# Shaping a minibinder interface on YbaL

The target is the RCK N-terminal domain of YbaL, a putative cation/proton antiporter from Escherichia coli.

Target sequence: CNHALLVGYGRVGSLLGEKLLASDIPLVVIETSRTRVDELRERGVRAVLGNAANEEIMQLAHLECAKWLILTIPNGYEAGEIVASARAKNPDIEIIARAHYDDEVAYITERGANQVVM

Starting binder sequence: SVKDAMIVLSFLIDFHYQAGKIKKDELKPLQKLAKQFHKEKKKGTKKSKKNMKKILKKAIKLFNKIMS

Predicted complex (target, then binder):
């Protein structure tokens, strides 16, 4: 609880996640890559293997008591879907999501993101 | 890359602002730099790539000063 949920630990996500860990922010990573999850777990970083669009995966990541949801995934429509689902489950969560195109910014914001990064 | 670094910095700025570690008067110049970066990115010229790098360096320096 009161942790940051970081979706995606690729090129951007790993750089961001390492900065958050260095700042002692409690972090849970959600990743679809078994290799990345195994590497994170070996380092003592909490990681959940699965797709963040899946409610069971978010439940394993304790979405209901998380303080931040940070989506580094590149697909803006997928991000918006996850944002809407997360906001429904946790109305007070702070959500920062990535968008690639200008029209995705409005979509993701309307779905409940607090900030959108391009 | 320069684009990736700016994306990561933008996430960190937003995160720390929401966490209360960056004040509104400190956020404004960072947002101005981010807007300038985006405008240069859209140009896509060789000169604009140099400008993007300069803006990123300014943004990192300012961010580090605020967070120190």
């Amino acid at each position: 609880c009161n942790h940051a949920l970081l979706v995606g630990y690729g090129r951007v996500g790993s750089l961001l996640g390492e900065k958050l860990l260095a700042s002692d922010i409690p972090l849970v990573v959600i990743e679809t890559s078994r290799t990345r999850v195994d590497e994170l777990r070996e380092r003592g970083v909490r990681a959940v293997l699965g797709n963040a669009a899946n409610e069971e995966i978010m439940q394993l990541a304790h979405l209901e008591c998380a303080k931040w949801l940070i989506l580094t995934i590149p697909n803006g429509y997928e991000a918006g879907e996850i944002v809407a689902s997360a906001r429904a489950k946790n109305p007070d969560i702070e959500i920062i999501a990535r968008a690639h195109y200008d029209d995705e910014v409005a979509y993701i914001t309307e779905r409940g993101a607090n900030q959108v990064v391009m | 890359s320069v684009k990736d670094a700016m994306i990561v910095l933008s996430f960190l700025i937003d995160f720390h602002y929401q966490a209360g570690k960056i004040k509104k008067d400190e956020l404004k110049p960072l947002q101005k730099l981010a807007k300038q970066f985006h405008k240069e990115k859209k140009k896509g010229t060789k000169k604009s790539k140099k400008n993007m790098k300069k803006i990123l360096k300014k943004a990192i320096k300012l961010f580090n000063k605020i967070m120190s």

Every structure and effect on binding described here is a computed prediction, plausible perhaps, but never measured.

## The second helix and the aromatic core

The first mutant is H38L, on the binder's second helix, where the histidine rests against M118 in a target loop. The modelled interface improves, and this becomes the template, the best design so far and the basis for the next replacement. Leucine only grazes M118, so the contacts do not explain the gain.

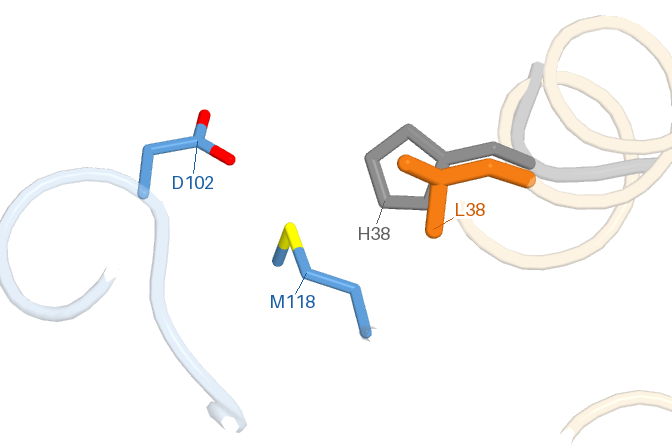
Binder replacement H38L beside target D102 and M118, with the old side chain in gray, the new one in orange and target residues in blue. Here and below, any dashes link polar atoms that lie close in one sampled model; the text counts only contacts that most of the models share.

On the binder's first helix, F11S, F15V and Q18F come together. F11 sits among target V12, L16, I70, T72, I96, A97, R98 and V117. F15 covers target L20, I25, W68 and I70, and Q18 meets target W68 and E94. The combination is computed to be highly unfavorable, and the template stays. The binder can no longer be placed reliably on the target. Removing both rings from a largely hydrophobic surface is the likely cause, though no single replacement can be blamed.

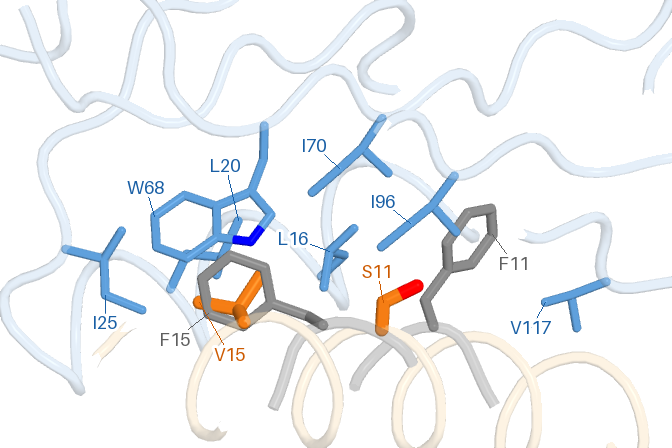
Binder F11S and F15V with target L16, L20, I25, W68, I70, I96 and V117.

## The edge by target W68 and E94

Q18Y alone puts an aromatic ring where the binder's glutamine lies against target W68 and E94. It is expected to hurt and is dropped. Tyrosine keeps E94, reaches target N114 and Q115, and hydrogen bonds to the N114 backbone, but it leaves W68. Binder F11 also loses target V12, and F15 loses target I70. The bulky ring may fit this edge poorly despite its new hydrogen bond.

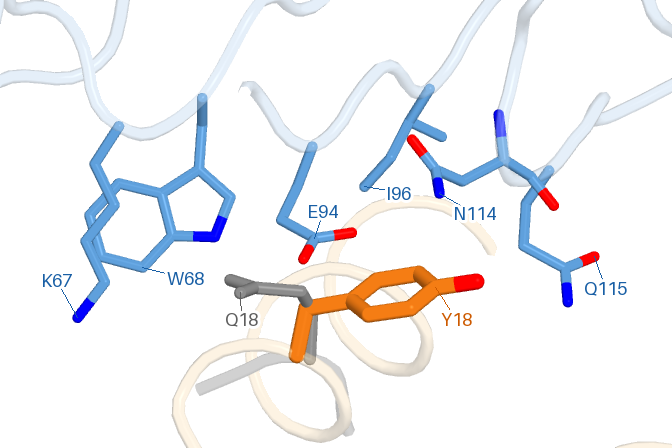
Binder Q18Y near target W68, E94, N114 and Q115.

Q18S shortens that same glutamine beside target W68 and E94. This is computed to be favorable, and S18 joins the template. Serine stays against E94 and forms a hydrogen bond with W68, suggesting that a small polar group suits this spot. Binder F15 loses target I70 here too, so that loss alone is unlikely to explain the tyrosine result.

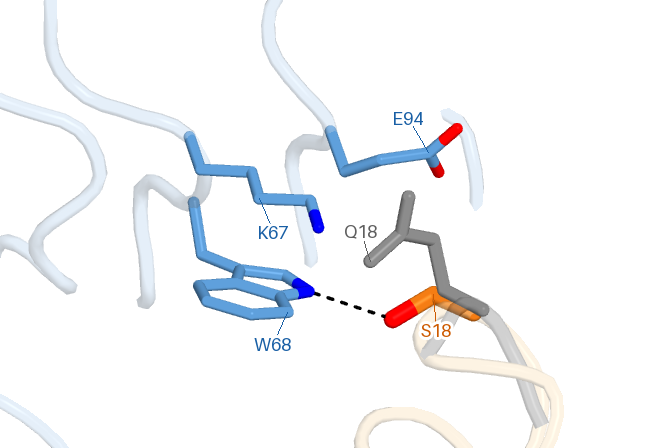
Binder Q18S near target K67, W68 and E94.

## Around the target's Q115 to M118 stretch

The next mutant combines D14V, K41I and K42Y. Binder D14 lies on target I96 and Q115, K41 brushes target M118, and K42 forms a salt bridge with target D102. The modelled interface deteriorates, so none is kept. V14 has the same partners as the aspartate, but I41 and Y42 make no lasting contact. Binder S10 loses target V117, while F15 gains target I70 and I96. The missing salt bridge may contribute, although its effect is not isolated.

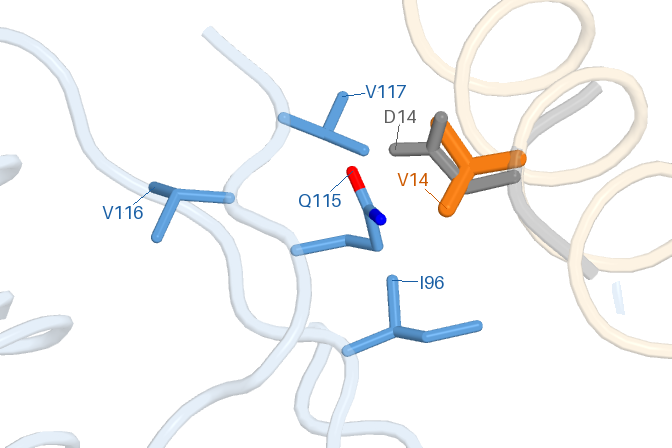
Binder D14V against target I96, Q115, V116 and V117.

K41Y changes only the binder lysine that skims target M118. It is computed to be probably unfavorable and is left out. Tyrosine finds no steady partner, binder K42 loses its salt bridge, and V8 loses target V12. Binder I7 gains target R98, but K3 also comes near that arginine, placing positive charges together. Any penalty therefore seems indirect.

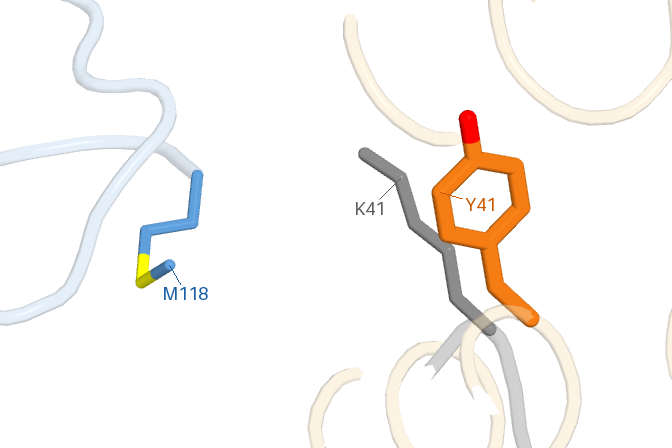
Binder K41Y beside target M118.

I7T puts a smaller, more polar residue where the binder's isoleucine touches target V12. The modelled interface is essentially unchanged, and the template keeps I7. Threonine, also branched at its beta carbon, still reaches V12, which may be enough here. The salt bridge from binder K42 to target D102 disappears again, so losing it does not always carry a cost.

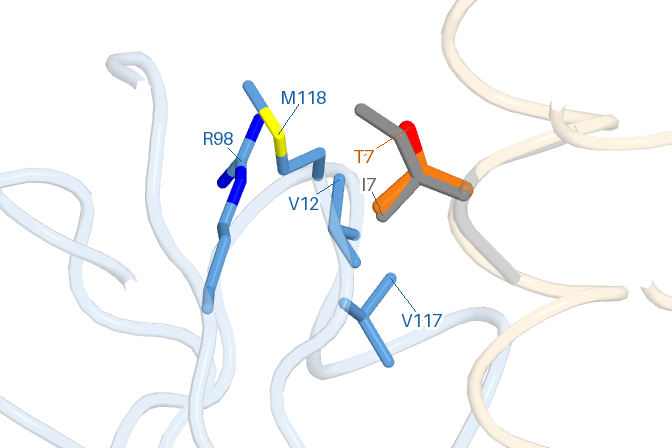
Binder I7T with target V12, R98, V117 and M118.

A5G, D14Y and L38H are made together. Binder A5 has no steady target contact, D14 rests on target I96 and Q115, and L38 sits against target M118 in this template. The set is expected to help, and all three are carried forward, returning position 38 to histidine. Y14 keeps I96 and Q115 and extends to target V117, H38 holds M118, and G5 stays out of contact. Binder I7 also gains V117, and F11 gains target L71. A ring covering hydrophobic strand residues better than a carboxylate is a plausible explanation, but the credit belongs to the set.

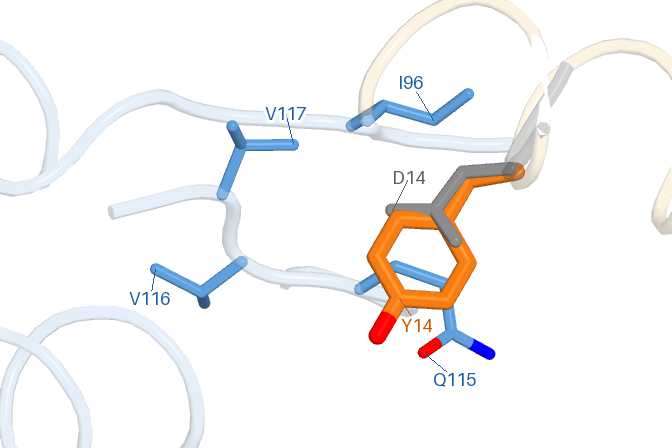
Binder D14Y over target I96, Q115, V116 and V117.

Next come K3D, Y14R and K41A. Binder K3 has no regular partner, Y14 spans target I96, Q115 and V117, and K41 lightly touches target M118. The mutant is computed to be unfavorable and is discarded. Arginine keeps I96 and Q115 and adds hydrogen bonds to Q115, yet gives up V117. Binder I7 and F11 lose their recent gains, and K42 loses its salt bridge. The new polar bonds apparently do not make up for these losses, whichever replacement causes them.

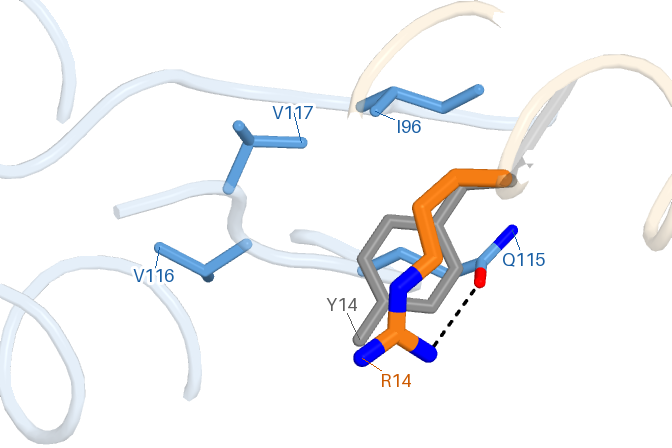
Binder Y14R alongside target I96, Q115, V116 and V117.

H38K places a positive charge where the binder's histidine leans on target M118. The modelled interface deteriorates, and H38 stays. Lysine retains M118 and forms a salt bridge with target D102, while binder K42 loses its own bridge to that residue. The lysines may be competing for one carboxylate, adding charge to the helix without adding an ion pair.

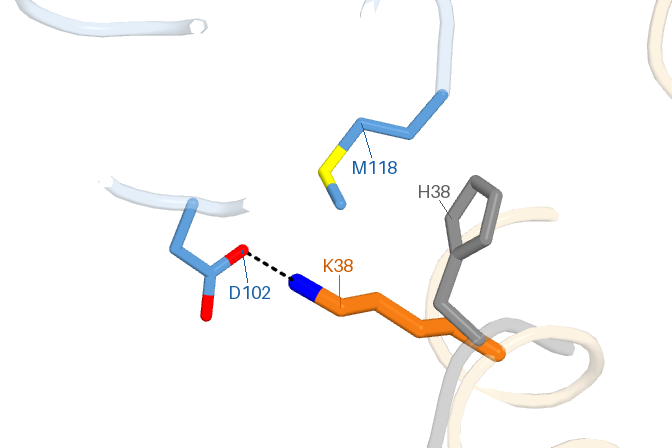
Binder H38K with target D102 and M118.

## The hydrophobic pocket

F11I and F15M exchange both binder rings for nonaromatic hydrophobic side chains. F11 fills the pocket between target helix residues V12 and L16 and the strands bearing I70, I96 and V117, while F15 touches target L20, I25 and W68. The pair is computed to be about neutral, and the template keeps its phenylalanines. I11 reaches less of the pocket but holds target L16, I70, I96 and V117, and M15 meets target L20, W68 and I70. Binder I7 shifts from target V12 and V117 to R98 and M118. Hydrophobic bulk seems to matter more here than aromaticity itself.

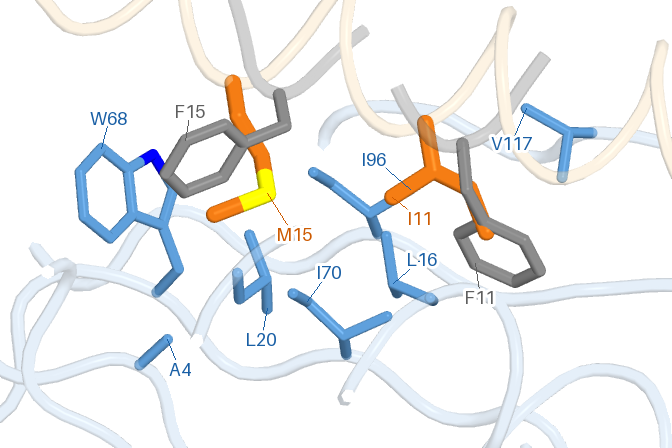
Binder F11I and F15M among target L16, L20, W68, I70, I96 and V117.

Another mutant combines F11I with I7W and Y14H. In the template, binder I7 touches target V12 and V117, F11 occupies the pocket, and Y14 covers target I96, Q115 and V117. This set is expected to hurt badly and is not adopted. Tryptophan adds target R98, H100 and M118, I11 makes the same contacts as in the previous mutant, and H14 retains only Q115. Since F11I is tolerated alongside F15M, suspicion falls on crowding by W7, lost coverage at position 14, or their combination with a smaller pocket residue.

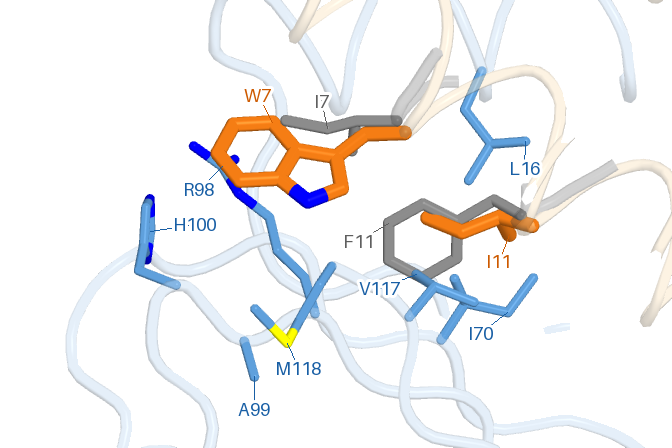
Binder F11I and I7W with target L16, I70, R98, H100, V117 and M118.

## The rim of the pocket

L12E introduces an acid where the binder's leucine lies on target helix residues L16 and K19. It is expected to make little difference, and L12 remains. Glutamate leaves L16 and touches K19 without forming a salt bridge. Binder V8 picks up K19 and I7 picks up target R98, which may offset the loss.

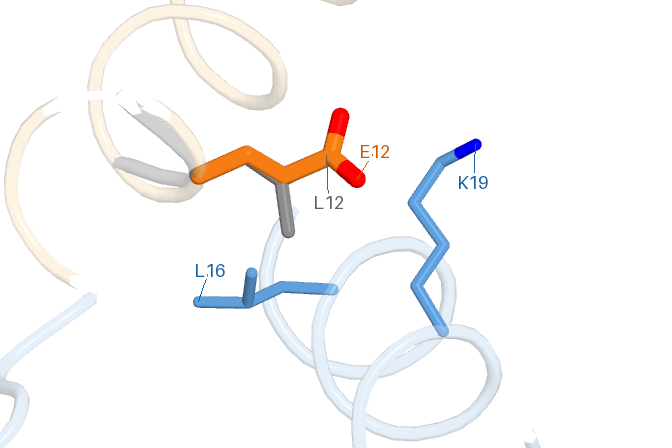
Binder L12E next to target L16 and K19.

Y14A and H38N remove the binder's tyrosine from target I96, Q115 and V117 and its histidine from target M118. The modelled interface holds about level, with no change of template. Alanine still touches I96 and Q115 and makes a backbone hydrogen bond to Q115. N38 scarcely reaches M118, and both positions 7 and 14 of the binder lose V117. This cautions against attributing the earlier gain to tyrosine alone, since the ring is dispensable in this pairing.

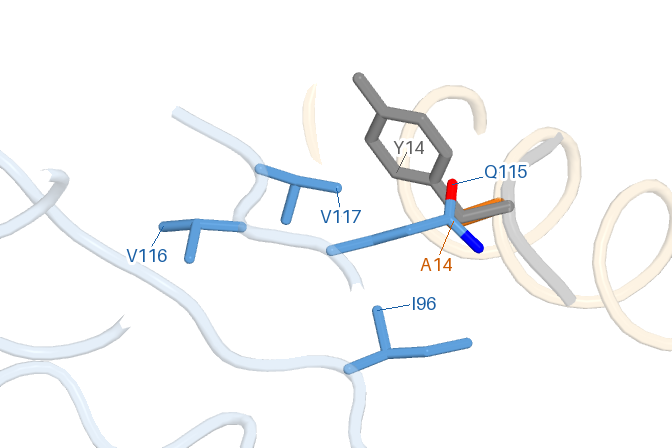
Binder Y14A facing target I96, Q115, V116 and V117.

D4S and S10M alter the binder's first helix, where D4 lies against target R11 in a salt bridge and S10 touches target V117. The modelled interface improves slightly, and both enter the template. S4 stays against R11 without the ion pair, and M10 sits on V117. Methionine may be a better hydrophobic partner for valine, and a salt bridge at the rim may be worth little in water, but the two effects are not separated.

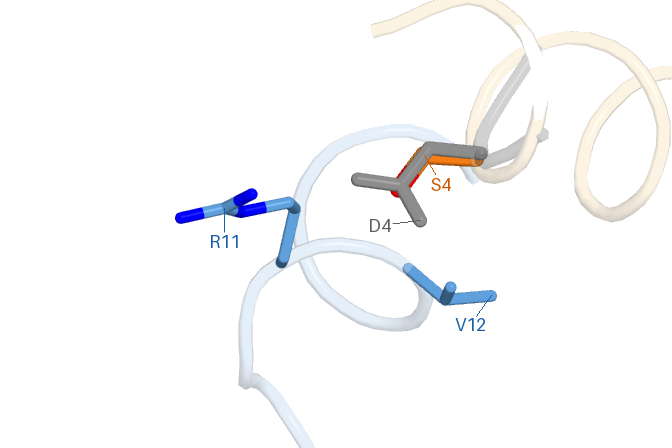
Binder D4S beside target R11 and V12.

M10G removes the binder side chain that now rests on target V117. The replacement is computed to be unfavorable, so methionine is retained. Glycine hardly reaches V117, and binder I7 and Y14 lose it too. Binder H38 trades a hydrogen bond to target D102 for one to the M118 backbone, while Y14 gains target N114 and F15 gains target I70. Uncovering V117 is a likely cost, and glycine may also loosen the helix next to F11.

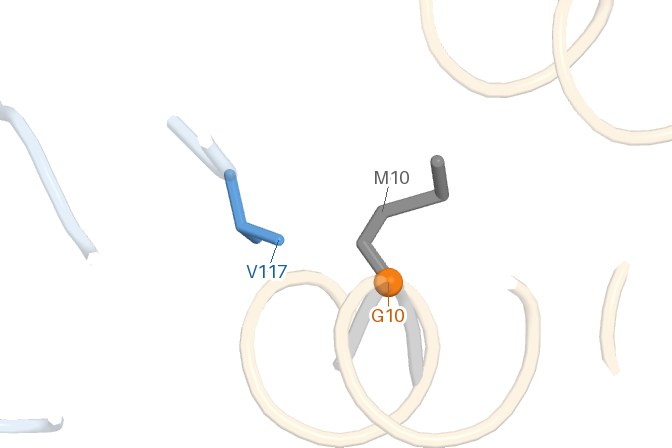
Binder M10G opposite target V117.

## The pocket and the patch by target L20

F11Y and F15Y add a hydroxyl to each binder ring, one in the central pocket and one against target L20, I25 and W68. Together they are expected to hurt, and neither is kept. Y11 preserves most pocket contacts and hydrogen bonds to the backbone of target L71, but loses A97. Y15 keeps its partners, while binder I7 loses target V117 and V8 loses target V12. Burying hydroxyls among hydrophobic groups may cost more than the hydrogen bond returns, though either tyrosine could be responsible.

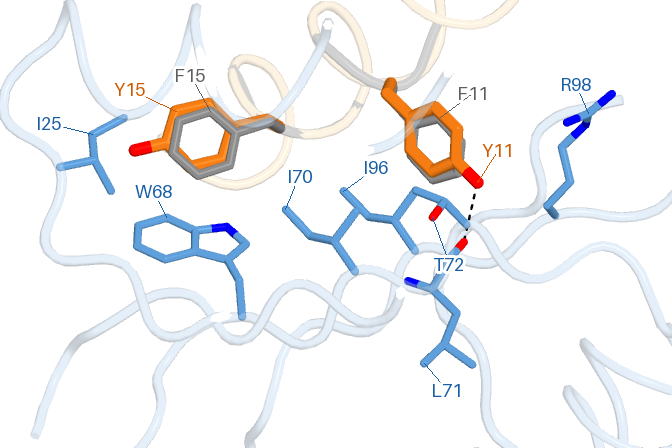
Binder F11Y and F15Y with target I25, W68, I70, L71, T72, I96 and R98.

F15S puts a small polar residue in place of the binder ring on target L20, I25 and W68. The modelled interface deteriorates sharply, and the template stands. Serine leaves L20 and I25 and makes only glancing contact with target W68 and I96, and binder F11 loses target L71. As a lone replacement, this is the clearest sign that the patch needs a sizeable hydrophobic side chain.

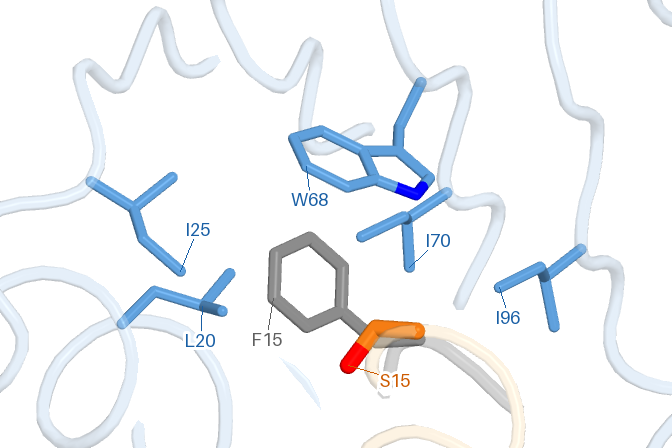
Binder F15S with target L20, I25, W68, I70 and I96.

## The whole interface

The best design carries D4S, A5G, S10M, D14Y and Q18S. It is computed to be far more favorable than the starting binder, and its interface is predicted with confidence.

Final binder sequence: SVKSGMIVLMFLIYFHYSAGKIKKDELKPLQKLAKQFHKEKKKGTKKSKKNMKKILKKAIKLFNKIMS

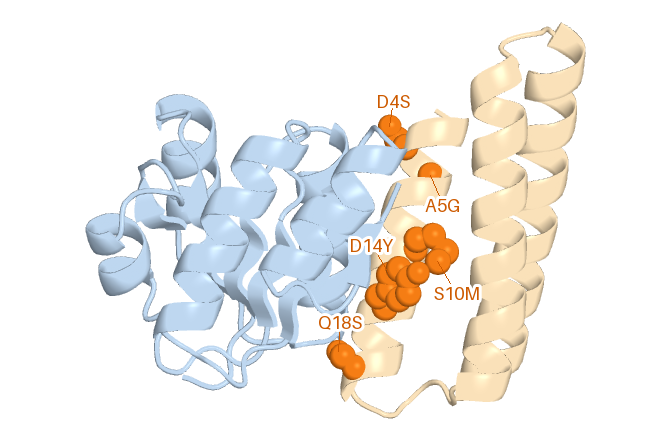
The final complex, with the target in pale blue, the binder in pale orange and side chains that differ from the start as orange spheres.

The predictions favor a binder helix anchored by large hydrophobic residues at positions 11 and 15. Position 11 fills the pocket around target L16, I70, I96 and V117, and position 15 covers target L20, I25 and W68. Phenylalanine suits both, and the isoleucine and methionine pair does about as well.

Around these anchors, the favored design covers target V117 with binder I7, M10 and Y14, and offers target W68 a small hydrogen bonding partner in S18. On the binder's second helix, H38 and K42 engage target M118 and D102, with leucine at 38 also favorable in the starting background. There is some latitude at binder positions 4, 7 and 12, which accept serine, threonine and glutamate respectively, and at 14, where alanine is tolerated together with N38.

The predictions argue against serine at binder position 15, glycine at 10, tyrosine at 18, lysine at 38 alongside K42, paired tyrosines at 11 and 15, the combination of W7, I11 and H14, and probably tyrosine at 41. Several unfavorable mutants gain a hydrogen bond or salt bridge, so the predictions favor keeping the hydrophobic surface covered and adding polar contacts only where they leave that packing intact.